# Reshaping a minibinder against a Bacteroidales acetyltransferase

The starting design is a 94-residue helical minibinder that lays its first two helices against an acetyltransferase from Bacteroidales.

Target: MIRSAKKREYSTLSQLWLRVSIHAHHFIPTKYWTDNVHDMEILYLPQADNWIYTKKNKIYGFISICDGYIAALFVDIPYQRHGIGKALLDFVKDKYTVNLTLNVYKENLQAIYFYRKNGFIIKEETTDIQTRHQEYIMMQYCNNNRR

Starting binder: SEEAEERRRQYRKLEGFSKKPFSNQKLAVKEILEEKDPEKRRRLLENAKKQLRRMKRRFERNLKDLENPKDPTEKRYKEALENMVKQIEEILKL

In silico complex, binder last:
């Protein structure tokens, strides 16, 4: 089941974000992620629409979207590669009739592969100001002409 | 003070969080305008404009909370939002 996250759940989402980010972004020091987990909860999540994948009151993953920008898409490590990421992405594609964009670290090959398989195209390379690492800007244009 | 420095860090982060989605939409518009098929270009541009109108409304809601900035970093964030709104208004004229 996919539903909107409750504000009291933002702490849980931030911890999931922290675990997965450290695992996926080993090329960035762990300190960056731990230094930012509070801001994830209090600054970033409140600015977005946050949708969770849940079963039996357990949160398996979430997607954060703001005006078509996918700010976060995270699936807890044991449940990756079970279609949860695609389910979350398909949910926001169906719910929002918008062009989707995101930034992904160039060194995060697994995430790039996932987005390419789901119809995203690399458009540009840029530098993330906070980490100084290279990112790809990826996009998927909305295709509502054929319903 | 420590509290003032924390507020400055927070506003800088909010500014960045607002700018990145807008920067991506500007790139999308630039590429849409290069699309050679005029019907596809028109459809993509109209959808991008709808999306930008929603982004503009969100920025305008955020600006209501910034009517009386007390801090130079808060004022800088306000000015960034105002600048992005003006840029969206120009794109909507295309």
């Amino acid at each position: 089941m996919i539903r909107s996250a409750k504000k009291r759940e933002y702490s849980t989402l931030s911890q999931l974000w922290l675990r997965v980010s450290i695992h996926a972004h080993h090329f960035i020091p762990t300190k960056y992620w731990t230094d930012n987990v509070h801001d994830m909860e209090i600054l970033y999540l409140p600015q977005a629409d946050n949708w969770i994948y849940t079963k039996k009151n357990k949160i398996y993953g979430f997607i954060s979207i703001c005006d078509g920008y996918i700010a976060a898409l995270f699936v807890d490590i044991p449940y990756q590669r079970h279609g949860i990421g695609k389910a979350l992405l398909d949910f926001v594609k169906d719910k929002y009739t918008v062009n989707l964009t995101l930034n992904v670290y160039k060194e995060n090959l697994q995430a790039i592969y996932f987005y390419r398989k789901n119809g995203f195209i690399i458009k540009e390379e840029t530098t993330d100001i906070q980490t100084r690492h290279q990112e790809y800007i990826m996009m998927q244009y909305c295709n509502n002409n054929r319903r | 003070s420590e509290e003032a420095e924390e507020r400055r860090r927070q506003y800088r982060k909010l500014e960045g969080f607002s700018k990145k989605p807008f920067s991506n939409q500007k790139l999308a518009v630039k590429e849409i305008l290069e699309e050679k098929d005029p019907e596809k270009r028109r459809r993509l541009l109209e959808n991008a404009k709808k999306q930008l109108r929603r982004m503009k409304r969100r920025f305008e809601r955020n600006l209501k909370d910034l009517e009386n900035p007390k801090d130079p970093t808060e004022k800088r964030y306000k000015e960034a939002l105002e600048n992005m709104v003006k840029q969206i208004e120009e794109i909507l004229k295309l």

Binder helix 1 runs from the target's helical D39 and Y44 across strand residues Y69, T101 and M139. Helix 2 sits by the target's loops at D67 and V98. Every structure here is predicted, and every verdict on binding is computed from those structures rather than measured.

Each step alters the parent, the best design so far. Substituted residues belong to the binder, and the partners they touch belong to the target.

## Step 1

Q: N24 hydrogen-bonds to T101 and N103, A28 touches M139, and N47 grazes the V98 loop. What do N24D, A28E and N47R do?

A: They are expected to hurt badly. No reliable pose emerges, so contacts cannot explain it, though two new acids may be costly to bury.

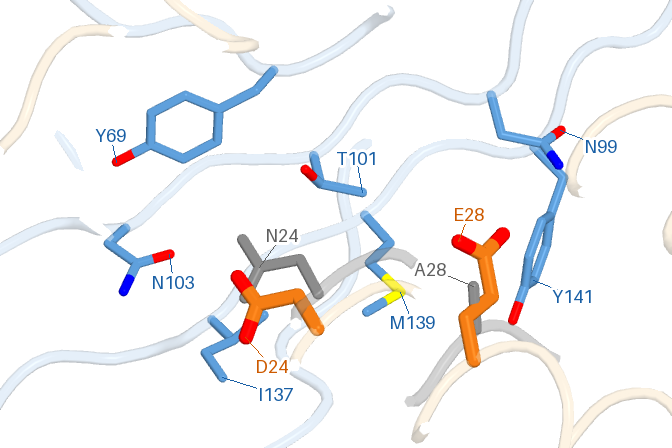
N24D and A28E overlaid on the parent's pose near T101, N103 and M139, with old side chains gray, new ones orange and target residues blue. Only one of the repeated predictions is pictured each time, with dashes for its possible hydrogen bonds; only those that persist from model to model count as bonds in the text.

## Step 2

Q: F17 lies against Y44, Q47 and A71, E31 pairs with K123, R43 touches N145, and R54 skims D67. How do F17P, E31N, R43K and R54M fare?

A: Expect them to hurt greatly. The model cannot place this binder confidently. Proline removes an aromatic ring and may also distort helix 1.

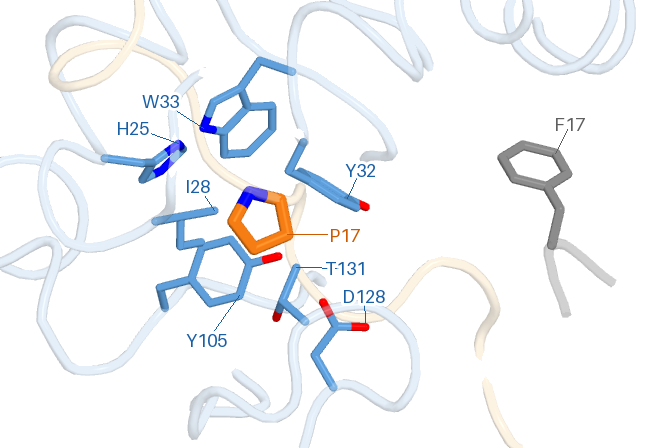
F17P overlaid on the parent's pose, with target Y32, W33 and Y105.

## Step 3

Q: Q10 touches L43, K13 bonds to N36 and D39, and K26 has no steady partner. What about Q10K, K13L and K26Y?

A: These are expected to hurt severely. The pose changes, positions 10 and 13 lose their partners, and Y26 only brushes T101. Losing the salt bridge to D39 may contribute.

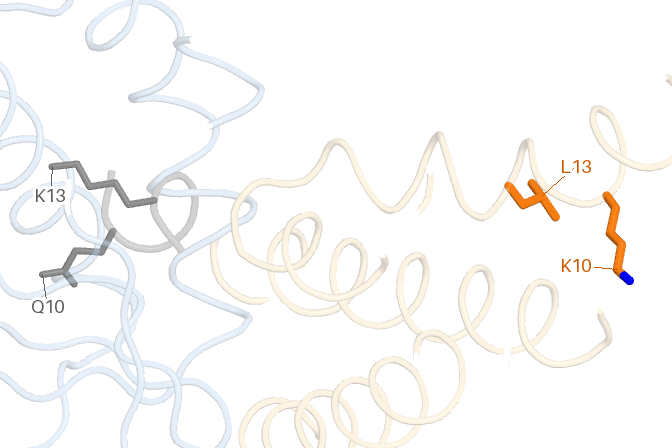
K13L and Q10K, with the old binder overlaid on the new pose and no target residue near enough to draw.

## Step 4

Q: Q51 hydrogen-bonds to the backbone of D67 and N99, R54 skims D67, and N62 grazes Q47. What follows from Q51T, R54Q and N62L?

A: The set is expected to hurt a great deal. With no dependable pose, the cause stays unclear.

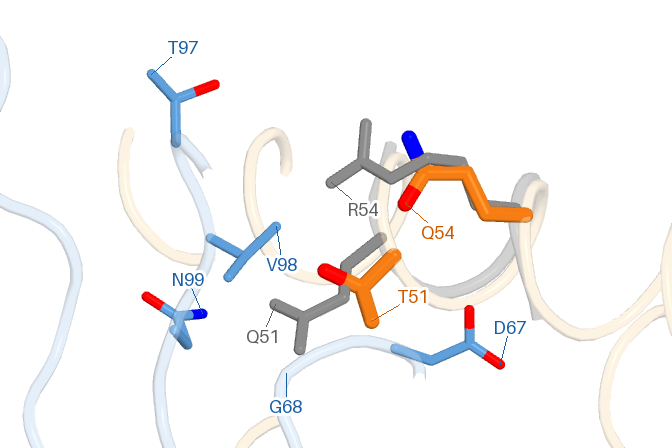
Q51T and R54Q overlaid on the parent's pose beside D67, V98 and N99.

## Step 5

Q: K13 pairs with D39, N24 bonds to T101 and N103, A28 meets M139, and N47 grazes V98. What happens with K13H, N24Q, A28L and N47Q?

A: They should hurt considerably. Q24 keeps both bonds and L28 adds N99 and Y141, but H13 trades the salt bridge for hydrogen bonds, and binder L27 leaves I137. Those losses may outweigh the gains.

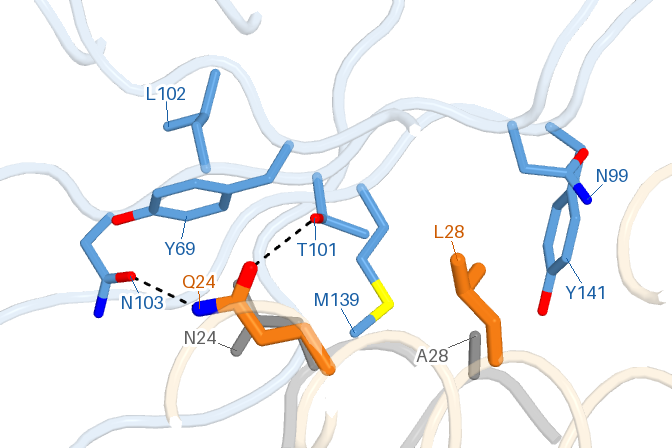
N24Q and A28L near T101, N103, M139 and Y141.

## Step 6

Q: P21 rests on Y69, N47 and R54 lightly touch the loops, and T73 has no steady contact. What do P21V, N47S, R54S and T73V bring?

A: Together they are expected to help, and this becomes the parent. V21 keeps Y69, S54 hydrogen-bonds to D67, and binder F17 gains Y69. Removing proline may steady helix 1, though no substitution is tested alone.

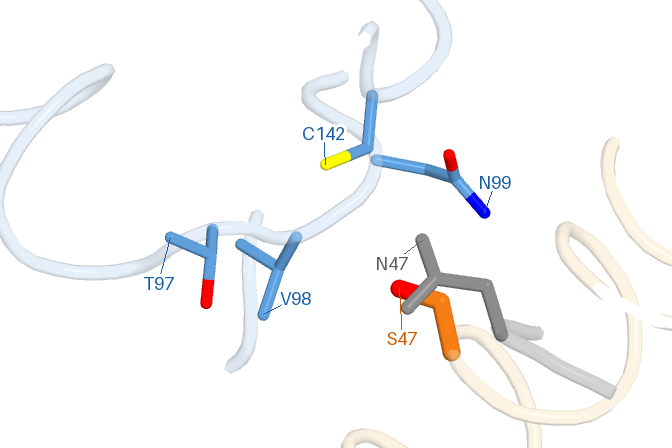
N47S beside T97, V98, N99 and C142.

## Step 7

Q: Q10 touches L43, A28 touches M139, and R43 skims N144. How do Q10Y, A28L and R43L compare?

A: Little change is expected, so the parent stays. Y10 keeps its partner, binder L43 meets R146, and L28 adds N99 and Y141. Binder E31 loses its bond to Y141, perhaps offsetting the gains.

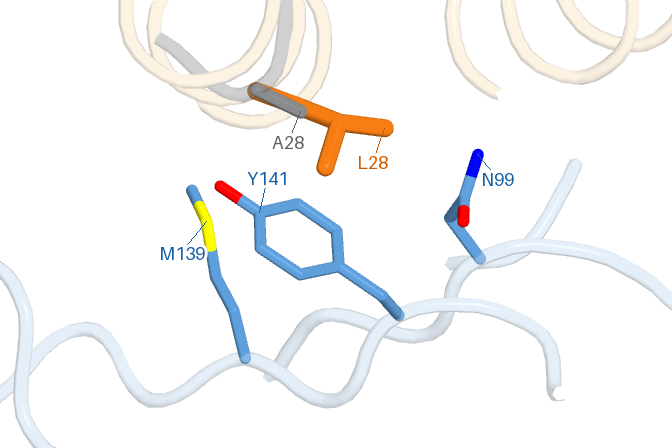
A28L among N99, M139 and Y141.

## Step 8

Q: A28 meets M139, E31 bonds to K123 and Y141, and S47 grazes V98. What of A28Q, E31F and S47N?

A: They should neither help nor hurt, and are dropped. Q28 adds N99, F31 lies against K123 and M139, and N47 bonds to N144. The salt bridge to K123 appears replaceable.

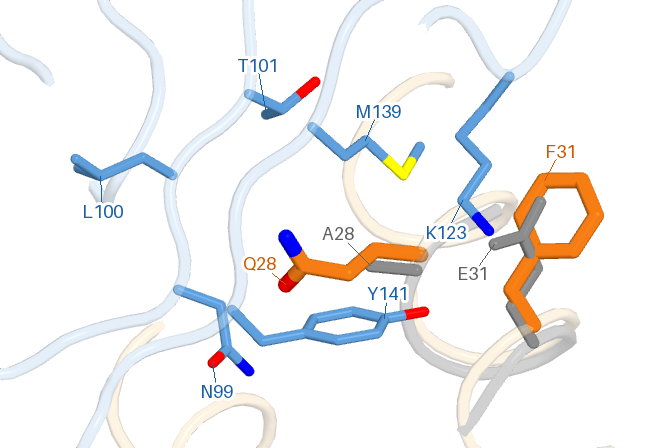
A28Q and E31F near N99, K123 and M139.

## Step 9

Q: L14 touches L43 and Q47, F17 nestles by Y44 and Y69, K20 pairs with D128 and E135, and M55 meets D67. What do L14M, F17L, K20I and M55N do?

A: All told, they are expected to hurt heavily. M14 retains only L43, L17 only Q47 and I20 only Y69, while N55 stays on D67. Losing both the ring and the charge probably matters.

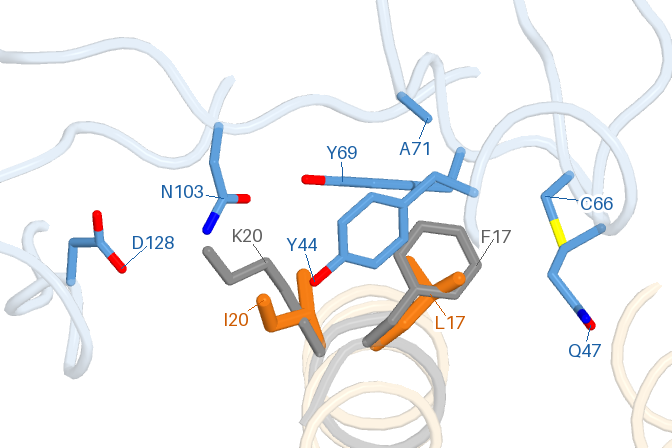
F17L and K20I near Y44, Q47, Y69 and D128.

## Step 10

Q: F17 sits among Y44, Y69 and A71, R58 pairs with D67, Q25 skims N99, and N62 grazes Q47. What comes of F17Y, Q25M, R58F and N62S?

A: They are expected to hurt. Y17 retains only Y44, and F58 touches Q47 without the salt bridge. The site around position 17 may not accommodate an added hydroxyl.

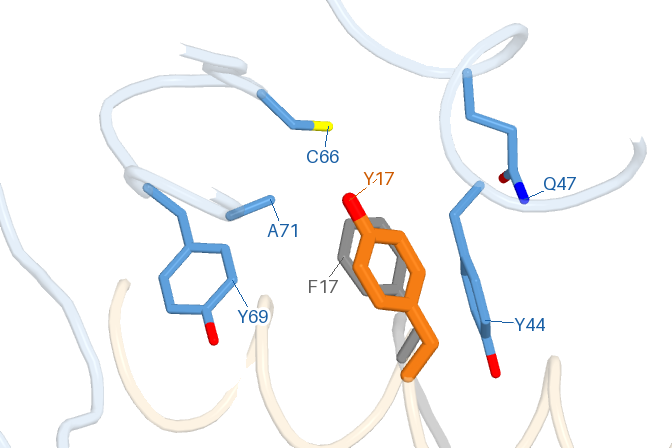
F17Y among Y44, Q47, C66, Y69 and A71.

## Step 11

Q: K20 pairs with D128 and E135, L27 covers E124, I137 and M139, and A28 meets M139. What about K20Y, L27F and A28N?

A: Expect these to hurt sharply. No trustworthy pose remains; the lost charge and two bulky rings are plausible causes.

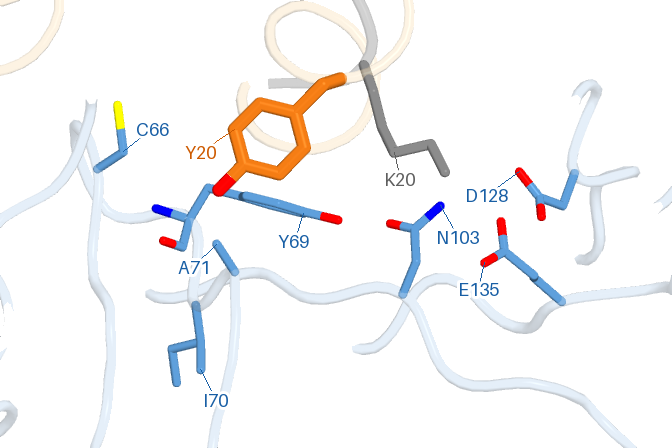
K20Y overlaid on the parent's pose near Y69, D128 and E135.

## Step 12

Q: N24 bonds to T101 and N103, Q25 skims D67, and A28 meets M139. How do N24V, Q25K and A28L fare?

A: No real difference is expected, and the parent stands. V24 keeps the packing without the hydrogen bonds, K25 bonds to D67's backbone, and L28 spreads to N99, T101 and Y141. These additions may compensate for the lost bonds.

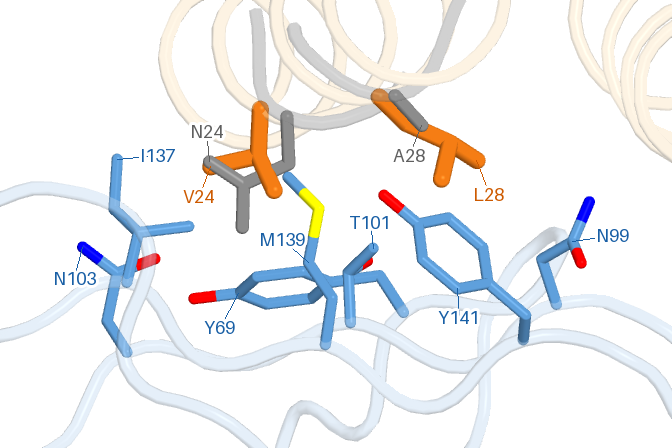
N24V and A28L near T101, N103, I137 and M139.

## Step 13

Q: E31 bonds to K123 and Y141, K50 has no steady partner, and Q51 bonds to the backbone of D67 and N99. What follows from E31F, K50R and Q51A?

A: The trio is expected to help and becomes the parent. F31 rests on K123, R50 bonds to T97's backbone, and A51 touches V98. Binder Q25 and S47 gain bonds to N99's backbone, and M55's backbone bonds to D67. Alanine may let helix 2 settle closer, but the credit cannot be divided.

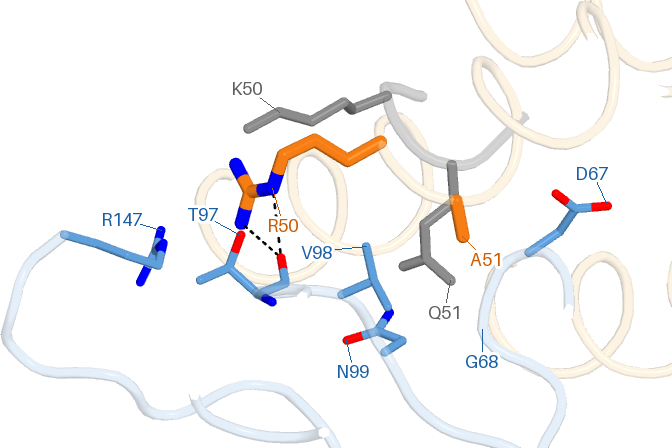
Q51A and K50R beside D67, T97, V98 and N99.

## Step 14

Q: K13 bonds to N36 and D39, F17 sits by C66 and A71, V21 touches Y69, and R43 lacks a steady partner. What do K13A, F17L, V21S and R43M do?

A: These should hurt. S21 keeps Y69, but A13 touches only Y44, and L17 misses C66 and A71. The shorter side chains probably anchor helix 1 less well.

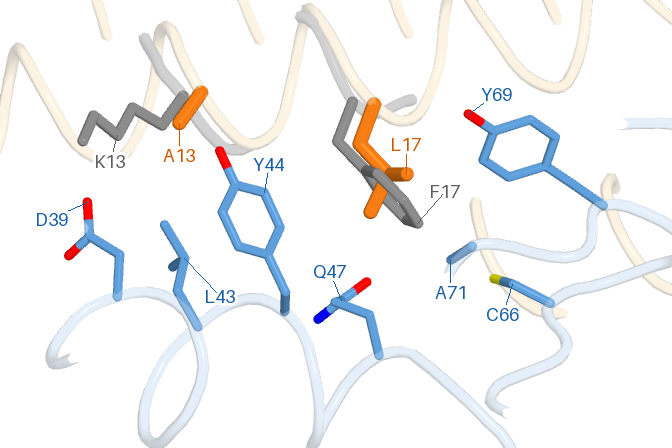
F17L and K13A near D39, Y44, C66 and A71.

## Step 15

Q: L27 covers I137 and M139, F31 touches K123, S47 bonds to N99, and A51 meets V98. What happens with L27R, F31V, S47L and A51R?

A: They are expected to hurt substantially. R27 pairs with E124 but leaves M139, V31 keeps K123, and L47 loses the bonds to N99. R51 bonds to N99's backbone, yet the added bulk may crowd this loop.

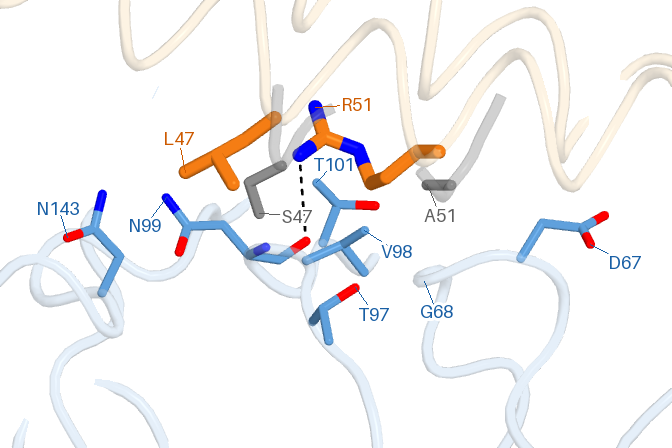
A51R and S47L beside G68, V98 and N99.

## Step 16

Q: A28 meets M139, I32 touches Y141, R50 bonds to T97, and M55 to D67. What of A28G, I32F, R50E and M55L?

A: The combination is expected to hurt. F32 adds N99, but G28 scarcely reaches M139, and E50 and L55 lose their hydrogen bonds. Glycine may also loosen the helix.

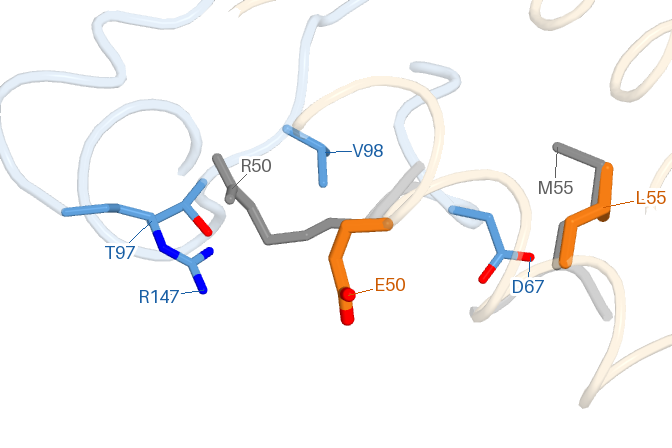
R50E and M55L near D67, T97 and V98.

## Step 17

Q: K20 pairs with D128 and E135, L27 reaches M139, and R58 pairs with D67. How do K20E, L27V and R58L compare?

A: Expect them to hurt. E20 bonds to Y69 and N103, V27 falls short of M139, and L58 only skims D67. Removing two positive charges that faced target acids probably contributes.

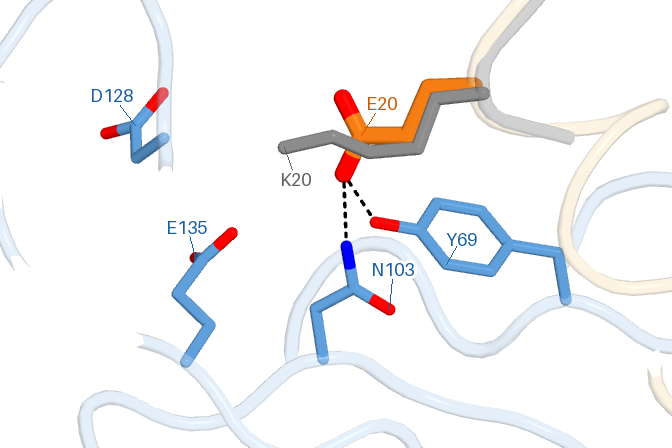
K20E near Y69, N103, D128 and E135.

## What this target wants

The best design comes from step 13 and carries P21V, E31F, N47S, K50R, Q51A, R54S and T73V. Its interface is confidently modelled, and it is predicted to bind better than the start.

Final binder: SEEAEERRRQYRKLEGFSKKVFSNQKLAVKFILEEKDPEKRRRLLESAKRALRSMKRRFERNLKDLENPKDPVEKRYKEALENMVKQIEEILKL

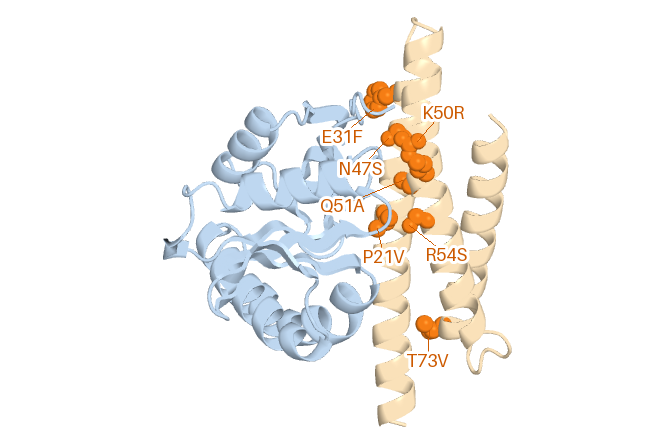
The final complex, with the target pale blue, the binder pale orange and side chains that differ from the start as orange spheres.

Since substitutions always came in groups, these preferences are inferences. The predictions favor positive charges at binder positions 13, 20 and 58, facing the target's D39, D128/E135 and D67. They favor phenylalanine at 17, among Y44, Y69 and A71, and leucine at 27, over I137 and M139. Every variant replacing any of these five is expected to hurt.

Along the target's loops, the favored pattern is small residues at binder positions 47, 51 and 54, with R50 reaching T97's backbone. Valine appears to suit position 21, while 24, 28 and 31 accept some polar and nonpolar alternatives.

The predictions discourage proline at 17, acids together at 24 and 28, and bulky residues together at 47 and 51. They also caution against pursuing extra contacts for their own sake: leucine at 28 touches more of the target, yet no variant carrying it is expected to help.